A nanobody against a DUF192 domain-containing protein

The target, a DUF192 domain-containing protein from Mesoaciditogaceae, has the sequence: MSEKSREFFAEWLFDHKPEVVVINSIGMVEFFRIPFRISLKYIGNSYLFAVQIEKGERFELEIESDFNALCSDKYDAHTLLIVDSKSSIEIVEDYKV

The starting binder, a nanobody, has the sequence: QVQLVESGGGLVQAGGSLRLSCAASGRTDDIDEYGWFRQAPGKEREFVAVVDWDGDFTDYAHSVKGRFTISRDNAKNTVYLQMNSLKPEDTAVYYCAVNGFDDFTGQYVYWGQGTQVTVSS

Predicted starting complex, target first:
């Protein structure tokens, strides 16, 4: 399951231009608008999702290794959704102008 | 802008090896990841491998794991795909792609023109 989700993330990232990232986790909501860089990297028993904003500012969230990834049109645009038991990450292309 | 030029494709017997190269030029400082993708006739383009720009992270499609290795040479601004134990189903046009970030335009993607790999039985 998680191997296929990682492949889906890579395929999505190379076909789309994310403009917004929304993170919902227990006790936390974060909203990022371009300019940013995103990554999802395996760190041994989980994944580290990161949003790099200018000048070394960086947000990191650990995602369970059995996370799910799927595509959604929640914001009238192509949205990649990453979900585990505690968090959701929405990565949005063509965010409503 | 980033320009990508693939090379190293060709015809090879099943069980053989090939090494693909992708030379990047232009504004390469903002590249986050290099990727290799492939598209066989009548099929959708599929992910093969990715490496981040500093080389700390690699990942592979399940179908090539253990047989293909992505690597990079920062001195040459070049990424490689070493393909071993090739099978007829690996026959495809192989594309290099980069994603990155520009402070003005945000996230970007550029694609190479592709190099043909043909694996004969």
């Amino acid at each position: 399951m998680s191997e296929k989700s990682r492949e889906f993330f890579a395929e999505w990232l190379f076909d789309h231009k994310p403009e917004v990232v929304v993170i919902n986790s227990i006790g936390m909501v974060e909203f990022f608008r371009i300019p940013f860089r995103i990554s999802l990297k395996y760190i041994g028993n989980s994944y580290l999702f990161a949003v790099q904003i200018e000048k070394g500012e960086r947000f990191e969230l650990e995602i369970e290794s059995d996370f799910n990834a799927l595509c959604s049109d929640k914001y009238d645009a192509h949205t990649l959704l990453i979900v585990d038991s505690k968090s959701s990450i929405e990565i949005v292309e063509d965010y409503k102008v | 802008q980033v320009q990508l030029v693939e090379s190293g494709g060709g015809l090879v017997q099943a069980g053989g090896s090939l090494r693909l190269s992708c030379a990047a030029s232009g504004r390469t400082d903002d590249i986050d990841e290099y990727g290799w993708f492939r598209q066989a006739p009548g099929k959708e383009r599929e992910f093969v491998a990715v490496v981040d720009w500093d080389g700390d992270f690699t990942d592979y499609a399940h179908s090539v794991k253990g047989r293909f290795t992505i690597s990079r040479d920062n001195a040459k601004n070049t990424v490689y795909l070493q393909m071993n134990s090739l099978k007829p189903e690996d026959t495809a046009v192989y594309y290099c792609a980069v994603n990155g970030f520009d402070d003005f335009t945000g996230q970007y993607v550029y694609w190479g023109q592709g190099t043909q790999v043909t694996v004969s039985s």

The site combines a helical face of the target, including Glu7, Ala10, Glu11, Leu13 and Phe14, with a strand running from Arg37 to Tyr42 and nearby loop residues such as Pro18, Pro35 and Phe36. The binder meets it with its framework and all three complementarity-determining regions (CDRs). Numbering is sequential along each chain and follows no antibody scheme.

All structures and effects on binding here are computed estimates, not measurements. Each mutant is made from the working design, the best so far, and compared with it.

With Tyr34 to Trp in the binder's CDR1, the predicted interaction is essentially undisturbed. The tyrosine only grazes the target's Phe14, and the tryptophan finds no steady partner, although the binder's Gln107 comes to rest against the target's Leu13. The larger ring appears to offer nothing, and the working design keeps its tyrosine.

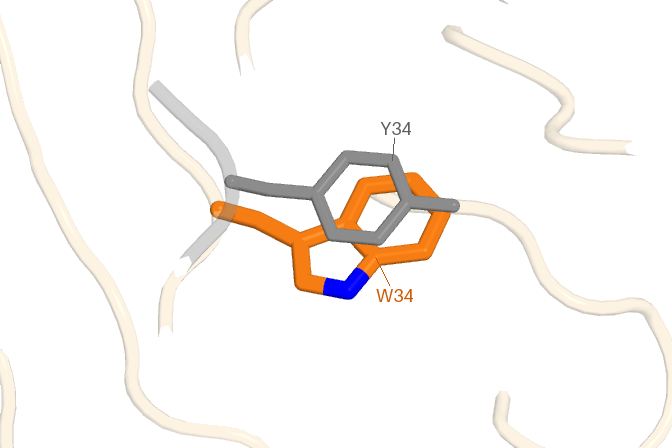
Tyr34 to Trp, with no target residue near enough to draw; close-ups show the old side chain in gray, the new in orange and target residues in blue. Here and below, any dashes link polar atoms that lie close in one sampled model; the description keeps to bonds found in a majority of the models.

Ala97 to Ile, in CDR3, is a predicted regression from the working design. The alanine's methyl group lies against the target's Phe14, whereas the mutant cannot be placed on the target with confidence. Isoleucine is more hydrophobic, but its branched bulk probably needs room that the phenyl ring already occupies. Ala97 stays.

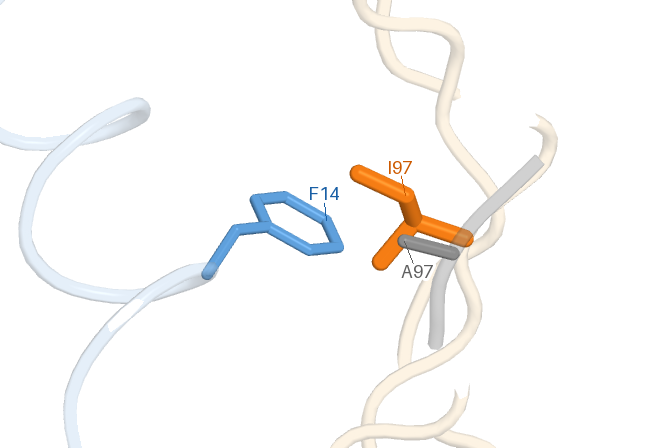
Ala97 to Ile, beside the target's Phe14.

Predicted binding with Asp32 to Trp, in CDR1, worsens. The aspartate lies against the target's Arg37 and forms a salt bridge with it. Tryptophan can stack on arginine in other settings, but no reliable arrangement emerges here, suggesting that a large neutral ring is a poor exchange for the charge pair. The substitution is dropped.

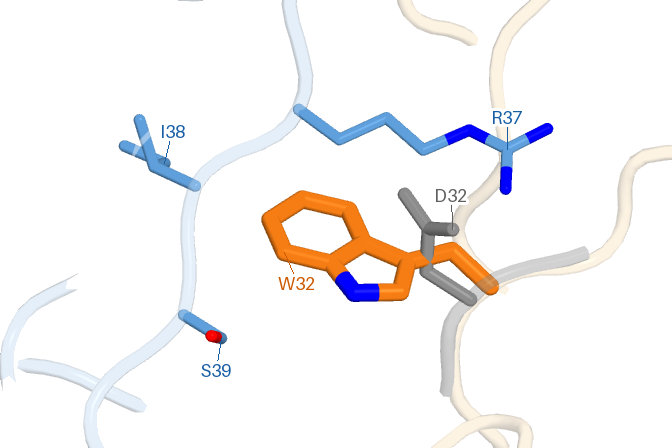
Asp32 to Trp, with the target's Arg37, Ile38 and Ser39.

Introducing Gly106 to Asn in CDR3 brings a decline in predicted binding. The glycine merely brushes the target's Ile34, yet the mutant's position on the target becomes uncertain. So faint a contact explains little; the loop may rely on backbone angles that glycine adopts most easily. Gly106 is retained.

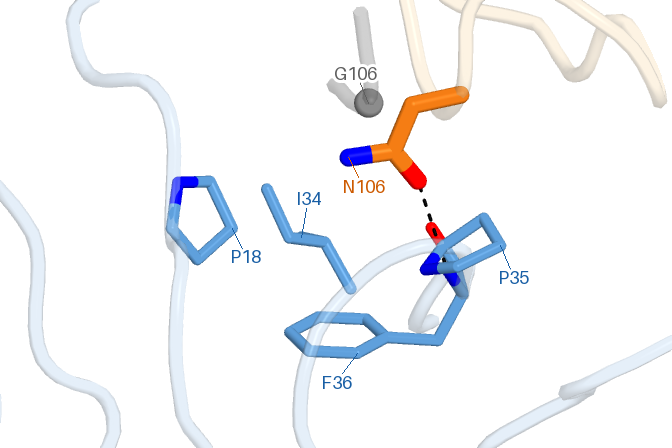
Gly106 to Asn, near the target's Pro18, Ile34, Pro35 and Phe36.

Asp32 to Val in CDR1, together with Gln107 to Glu in CDR3, counts as a loser for predicted binding. Valine cannot reproduce the salt bridge to the target's Arg37, and glutamate puts a charge where glutamine lightly touches the target's Leu13, Pro18, Phe36 and their neighbours. No dependable complex results. Either substitution could be responsible, and neither is kept.

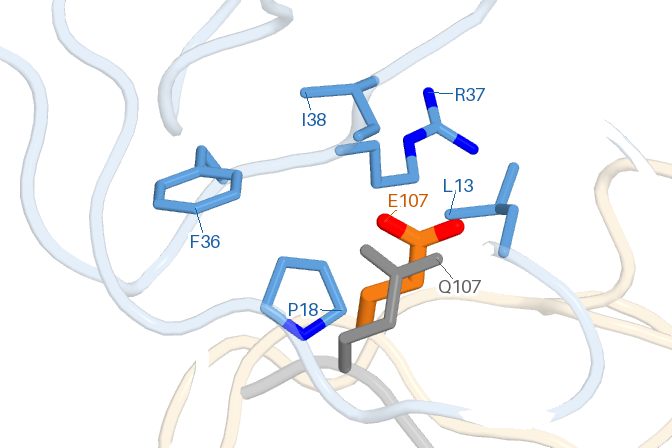
The Gln107 to Glu substitution of this pair, with the target's Leu13, Pro18, Phe36, Arg37 and Ile38.

The Val109 to Ile mutant, altered in CDR3, is expected to bind less strongly than the working design. Valine sits against the target's Phe14, and with just one more carbon the binding geometry is no longer well defined. As at position 97, the fit around this ring seems too close for enlargement. Val109 remains.

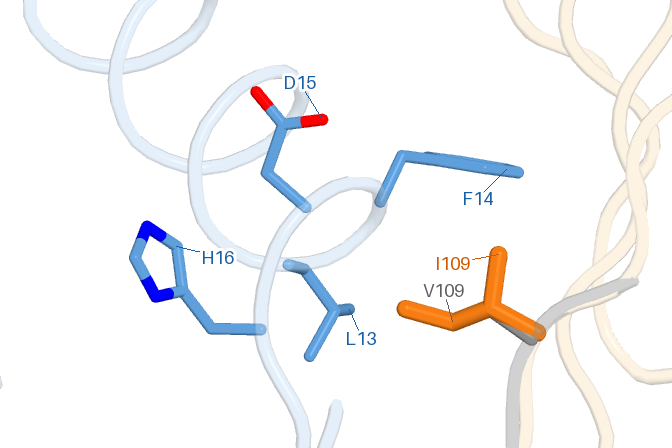
Val109 to Ile, with the target's Leu13, Phe14, Asp15 and His16.

Asp30 to Gly, in CDR1, reinforces the modelled interaction. Both residues make only glancing contact with the target's Arg37, so the contacts do not account for the gain. Glycine may let the loop settle more comfortably. Gly30 enters the working design.

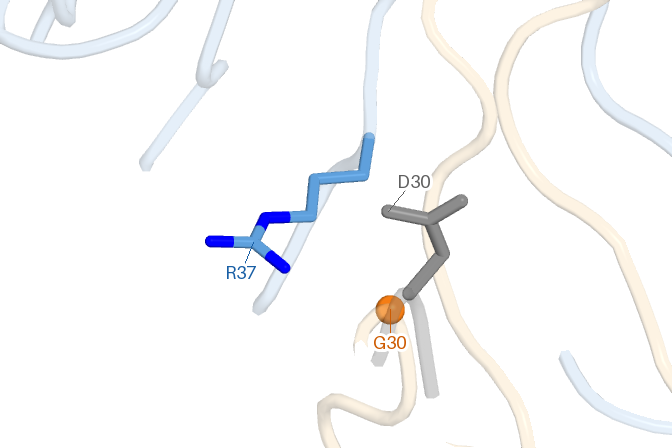
Asp30 to Gly, beside the target's Arg37.

Phe101 to Asn, in CDR3, marks a large predicted regression. The phenyl ring lies across the target's Pro35, Phe36 and Arg37, whose rings and long side chain suit a flat, nonpolar partner. A small polar amide presumably cannot cover that surface, and the mutant lacks a credible docking position. Phe101 is kept.

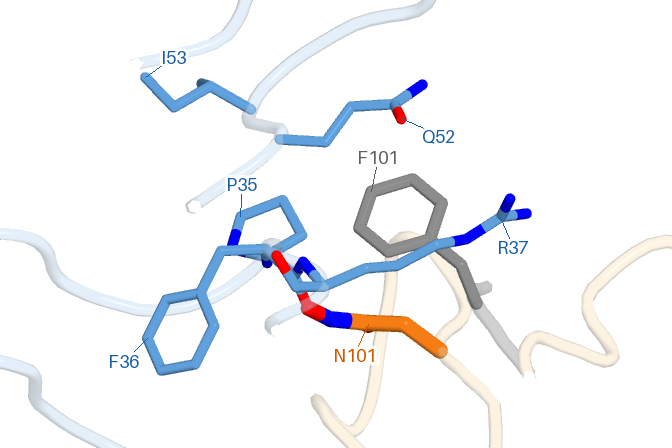
Phe101 to Asn, with the target's Pro35, Phe36, Arg37, Gln52 and Ile53.

Computed binding with Phe57 to Leu, in CDR2, worsens. Phenylalanine contacts the target's Lys41 and Tyr42, while leucine reaches only Lys41; a contact gained between the binder's Val50 and the target's Phe14 does not compensate. An aromatic face may suit the lysine's long chain and positive tip better than an aliphatic group does. The leucine is discarded.

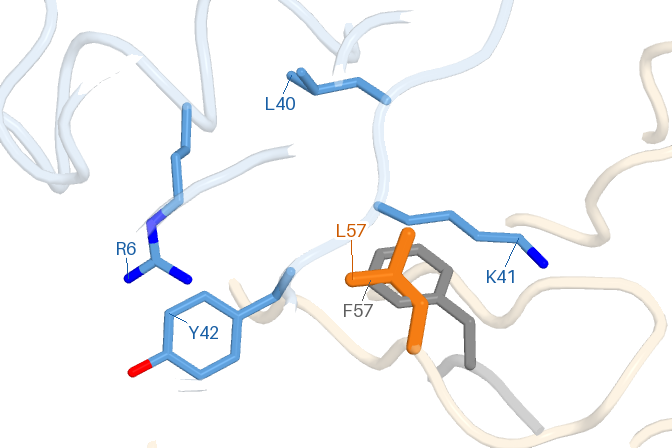
Phe57 to Leu, with the target's Arg6, Leu40, Lys41 and Tyr42.

Combining Phe101 to Val with Gln107 to Gly, both in CDR3, produces a steep decline in predicted binding. In the working design, the binder's Gln107 now rests on the target's Leu13 and Pro18 and makes a backbone-to-backbone hydrogen bond with Phe36, beside the patch that Phe101 covers. Shrinking both side chains leaves no trustworthy model of the complex. Lost packing is a likely cause, though the blame cannot be divided, and both substitutions are rejected.

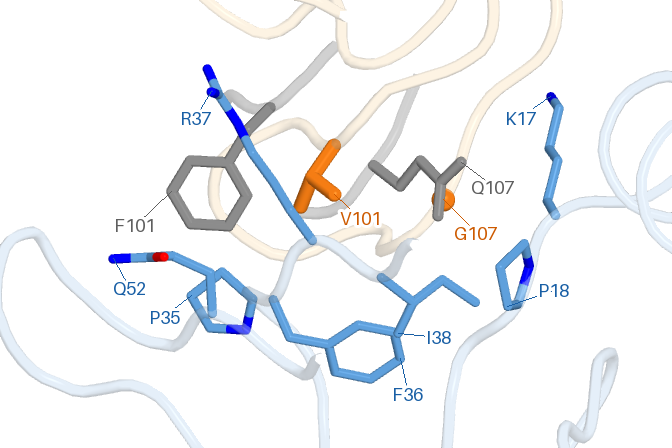
Phe101 to Val and Gln107 to Gly, with the target's Pro18, Pro35, Phe36, Arg37 and Ile38.

Asp52 to Tyr, in CDR2, is a loser in predicted binding. The aspartate forms a salt bridge with the target's Lys41. Tyrosine still lies against that lysine and adds a hydrogen bond to the backbone of the target's Leu40, but no new acidic partner takes over the charge pairing, which may explain the net loss. The working design is unchanged.

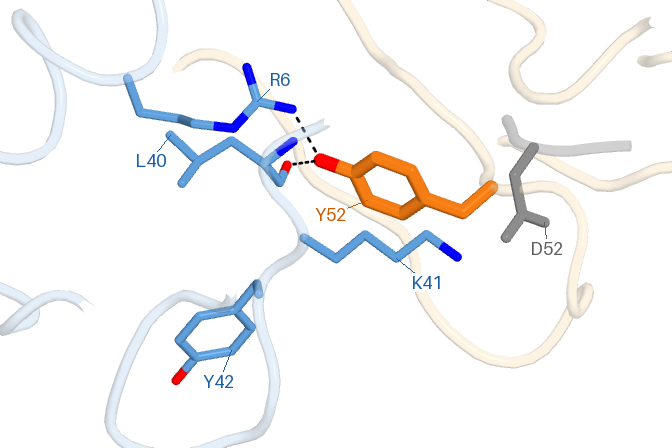
Asp52 to Tyr, with the target's Arg6, Leu40, Lys41 and Tyr42.

The Asp103 to Phe mutant, changed in CDR3, is predicted to bind more weakly than the working design. The aspartate scarcely reaches the target's Pro35, and with phenylalanine the placement of the binder is in doubt. The contacts give no clear reason, although a largely exposed loop position may prefer a polar residue. Asp103 stays.

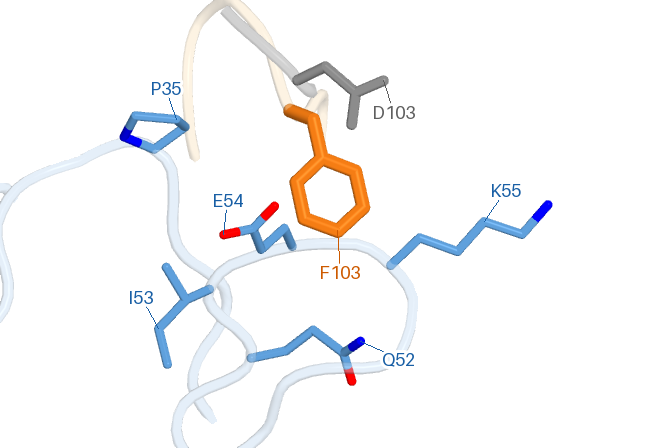
Asp103 to Phe, near the target's Pro35, Gln52, Ile53, Glu54 and Lys55.

Gln107 to Glu, this time alone, severely undermines the predicted interaction. The binder's glutamine nestles against the target's Leu13 and Pro18, with its backbone bonded to that of Phe36, while the mutant finds no convincing orientation. Since the two side chains are nearly identical in shape, the likely trouble is a charge in partly nonpolar surroundings, or the loss of the amide's hydrogen-bond donor. Glutamine is retained.

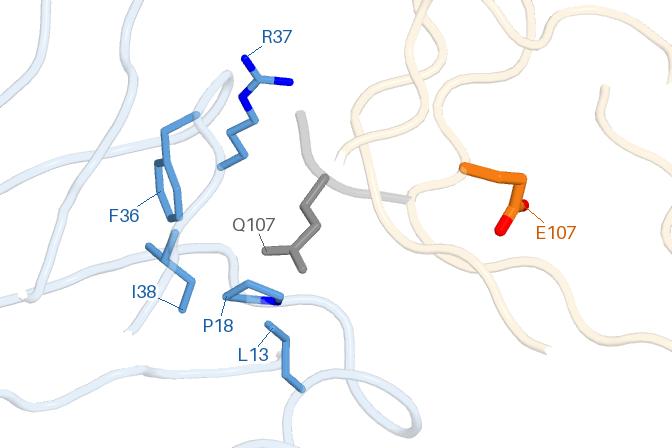
Gln107 to Glu, laid onto the earlier design's pose, with the target's Leu13, Pro18, Phe36, Arg37 and Ile38.

Gly106 to Thr, in CDR3, is a computed step back from the working design. The glycine now skims the target's Pro35 and Phe36, and threonine leaves the complex poorly determined. Two different side chains have fared badly here, supporting the inference that the loop needs glycine's flexibility or small size. Gly106 again stays.

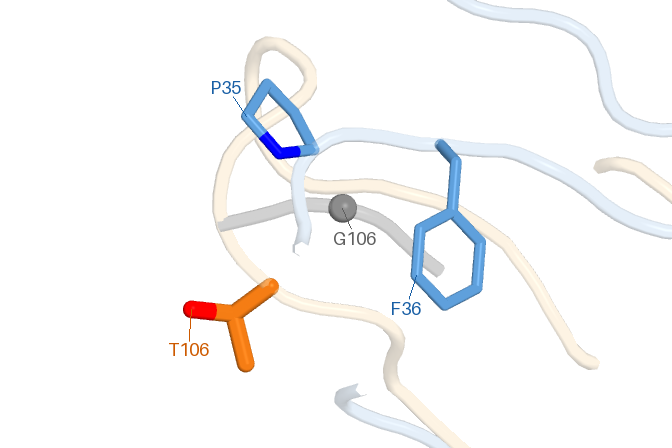
Gly106 to Thr, beside the target's Pro35 and Phe36.

Predicted binding with Asn99 to Glu and Gln107 to Glu, both in CDR3, worsens greatly. Asparagine contacts the target's Phe14 and glutamine the neighbouring Leu13, so the pair brings two negative charges to a hydrophobic patch, and no reliable binding mode is found. Glu107 alone already causes a large loss, so little can be concluded about Glu99. Neither is adopted.

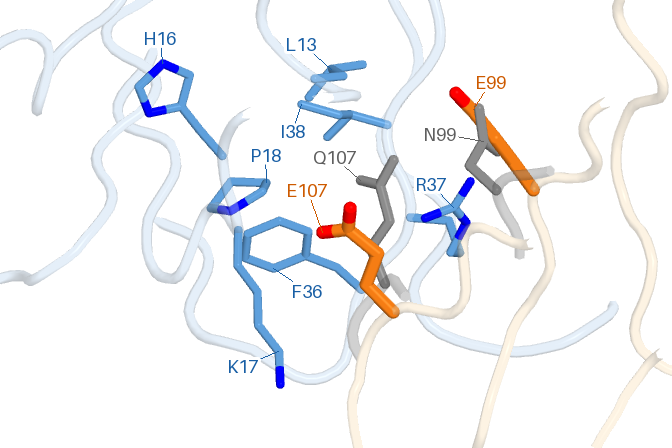
Asn99 to Glu and Gln107 to Glu, with the target's Leu13, His16, Lys17, Pro18, Phe36, Arg37 and Ile38.

Introducing Asn99 to Arg in CDR3 yields an improvement in predicted binding. Where asparagine contacts only the target's Phe14, arginine lies along both Leu13 and Phe14 and hydrogen-bonds to the backbone of Ile38. Its length probably matters: the hydrocarbon stem can cover the helix while the guanidinium group reaches a carbonyl on the strand. Arg99 joins Gly30 in the working design.

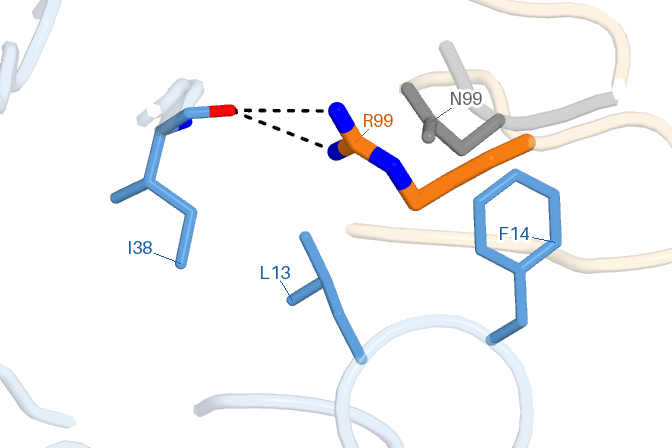
Asn99 to Arg, with the target's Leu13, Phe14 and Ile38.

Gly30 to Asp with Asp32 to Gln, both in CDR1, ranks as a loser for predicted binding. The restored Asp30 again just grazes the target's Arg37. Gln32 lies against that arginine and hydrogen-bonds to the backbone of Ile38, but the salt bridge is gone, as is a contact between the binder's Phe37 and the target's Ala10. Losing the charge pair may contribute, though the pair also undoes an earlier gain at position 30. Gly30 and Asp32 remain.

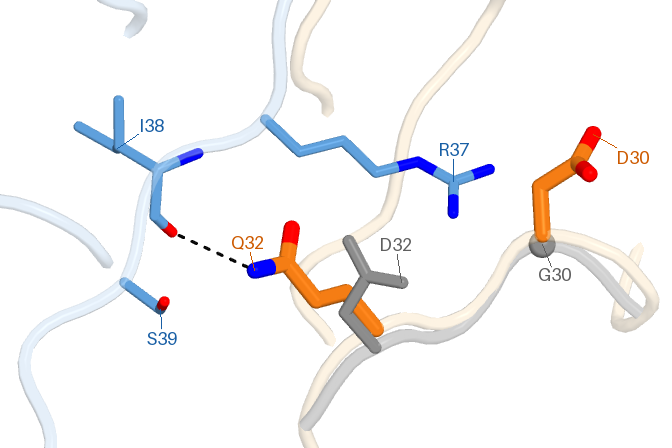
Gly30 to Asp and Asp32 to Gln, with the target's Arg37, Ile38 and Ser39.

The Tyr34 to Glu mutant, altered in CDR1, is expected to bind more strongly than the working design. Neither residue holds a steady target contact, so the effect appears indirect. The binder's Glu33 gains contact with the target's Phe14, and its Asp59 with the target's Tyr47. Against this, the binder's Phe57 leaves the target's Tyr42, and its Asp103 approaches the like-charged Glu54 of the target. These mixed shifts offer no single explanation. Glu34 is carried forward.

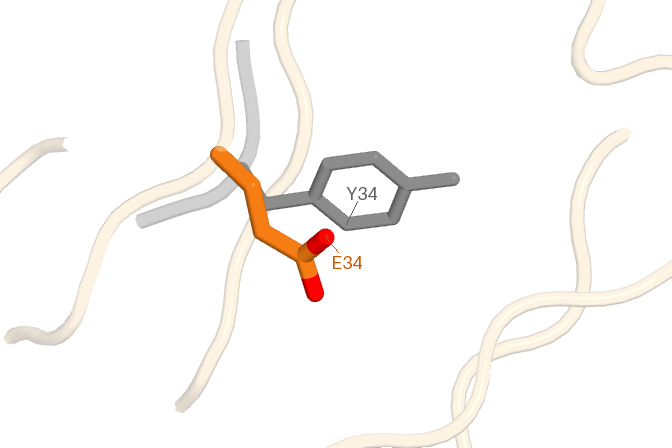
Tyr34 to Glu, with no target residue close enough to draw.

Asp52 to Ala and Phe57 to Tyr, both in CDR2, together reinforce the predicted interaction. Alanine has no steady target contact, but the binder's Asp56 takes over the salt bridge to the target's Lys41, and Tyr57 keeps a ring against that lysine. The recently gained contacts of the binder's Glu33 and Asp59 lapse. Unlike the Tyr52 mutant, this one replaces the lysine's acidic partner, which may be why Asp52 can be spared. Neither substitution can be credited separately, and both are kept.

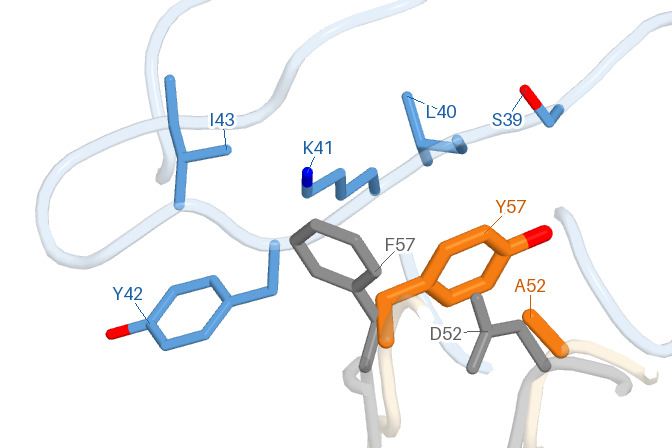
Asp52 to Ala and Phe57 to Tyr, with the target's Ser39, Leu40, Lys41, Tyr42 and Ile43.

This design is the best overall, carrying Gly30, Glu34, Ala52, Tyr57 and Arg99. Its predicted binding is far better than that of the starting nanobody, and its interface is modelled with confidence.

Its sequence is: QVQLVESGGGLVQAGGSLRLSCAASGRTDGIDEEGWFRQAPGKEREFVAVVAWDGDYTDYAHSVKGRFTISRDNAKNTVYLQMNSLKPEDTAVYYCAVRGFDDFTGQYVYWGQGTQVTVSS

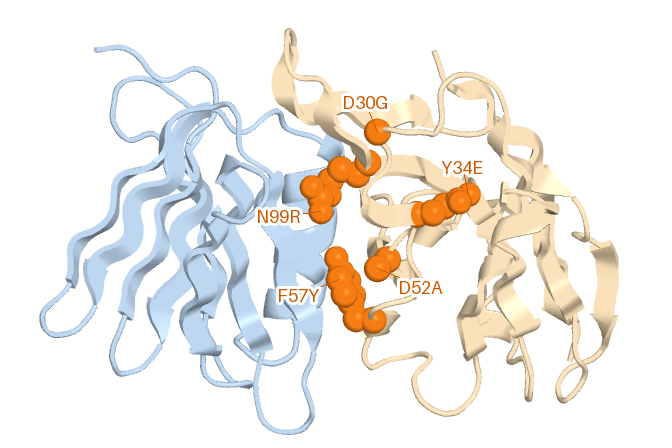
The final complex, with the target in pale blue, the binder in pale orange and side chains that differ from the start as orange spheres.

The predictions favor a close-fitting enclosure for the target's Phe14, built from the binder's Phe37, Ala97, Arg99, Val109 and Trp111. Positions 97 and 109 do better with their small nonpolar residues than with isoleucine, while position 99 benefits from a long side chain that reaches the backbone of the target's Ile38. Further along the helix, the binder's Phe47 and His62 engage the target's Glu7 and its neighbours, although neither position has been varied.

In the rest of CDR3, the predictions favor an aromatic ring at 101 over the target's Pro35 to Arg37, glycine at 106, and neutral glutamine at 107, which in the final model hydrogen-bonds to the backbone of the target's Leu13 and His16. The target's basic residues are best met with acids: the binder's Asp32 for Arg37, Asp59 for Arg6, and a CDR2 aspartate for Lys41, with an aromatic residue at 57 alongside. Glycine at 30 and glutamate at 34 are also favored, for less evident reasons. The changes to avoid are shrinking Phe101, placing a negative charge at 107, adding a side chain at 106 or a bulky ring at 103, and giving up a salt bridge without a replacement.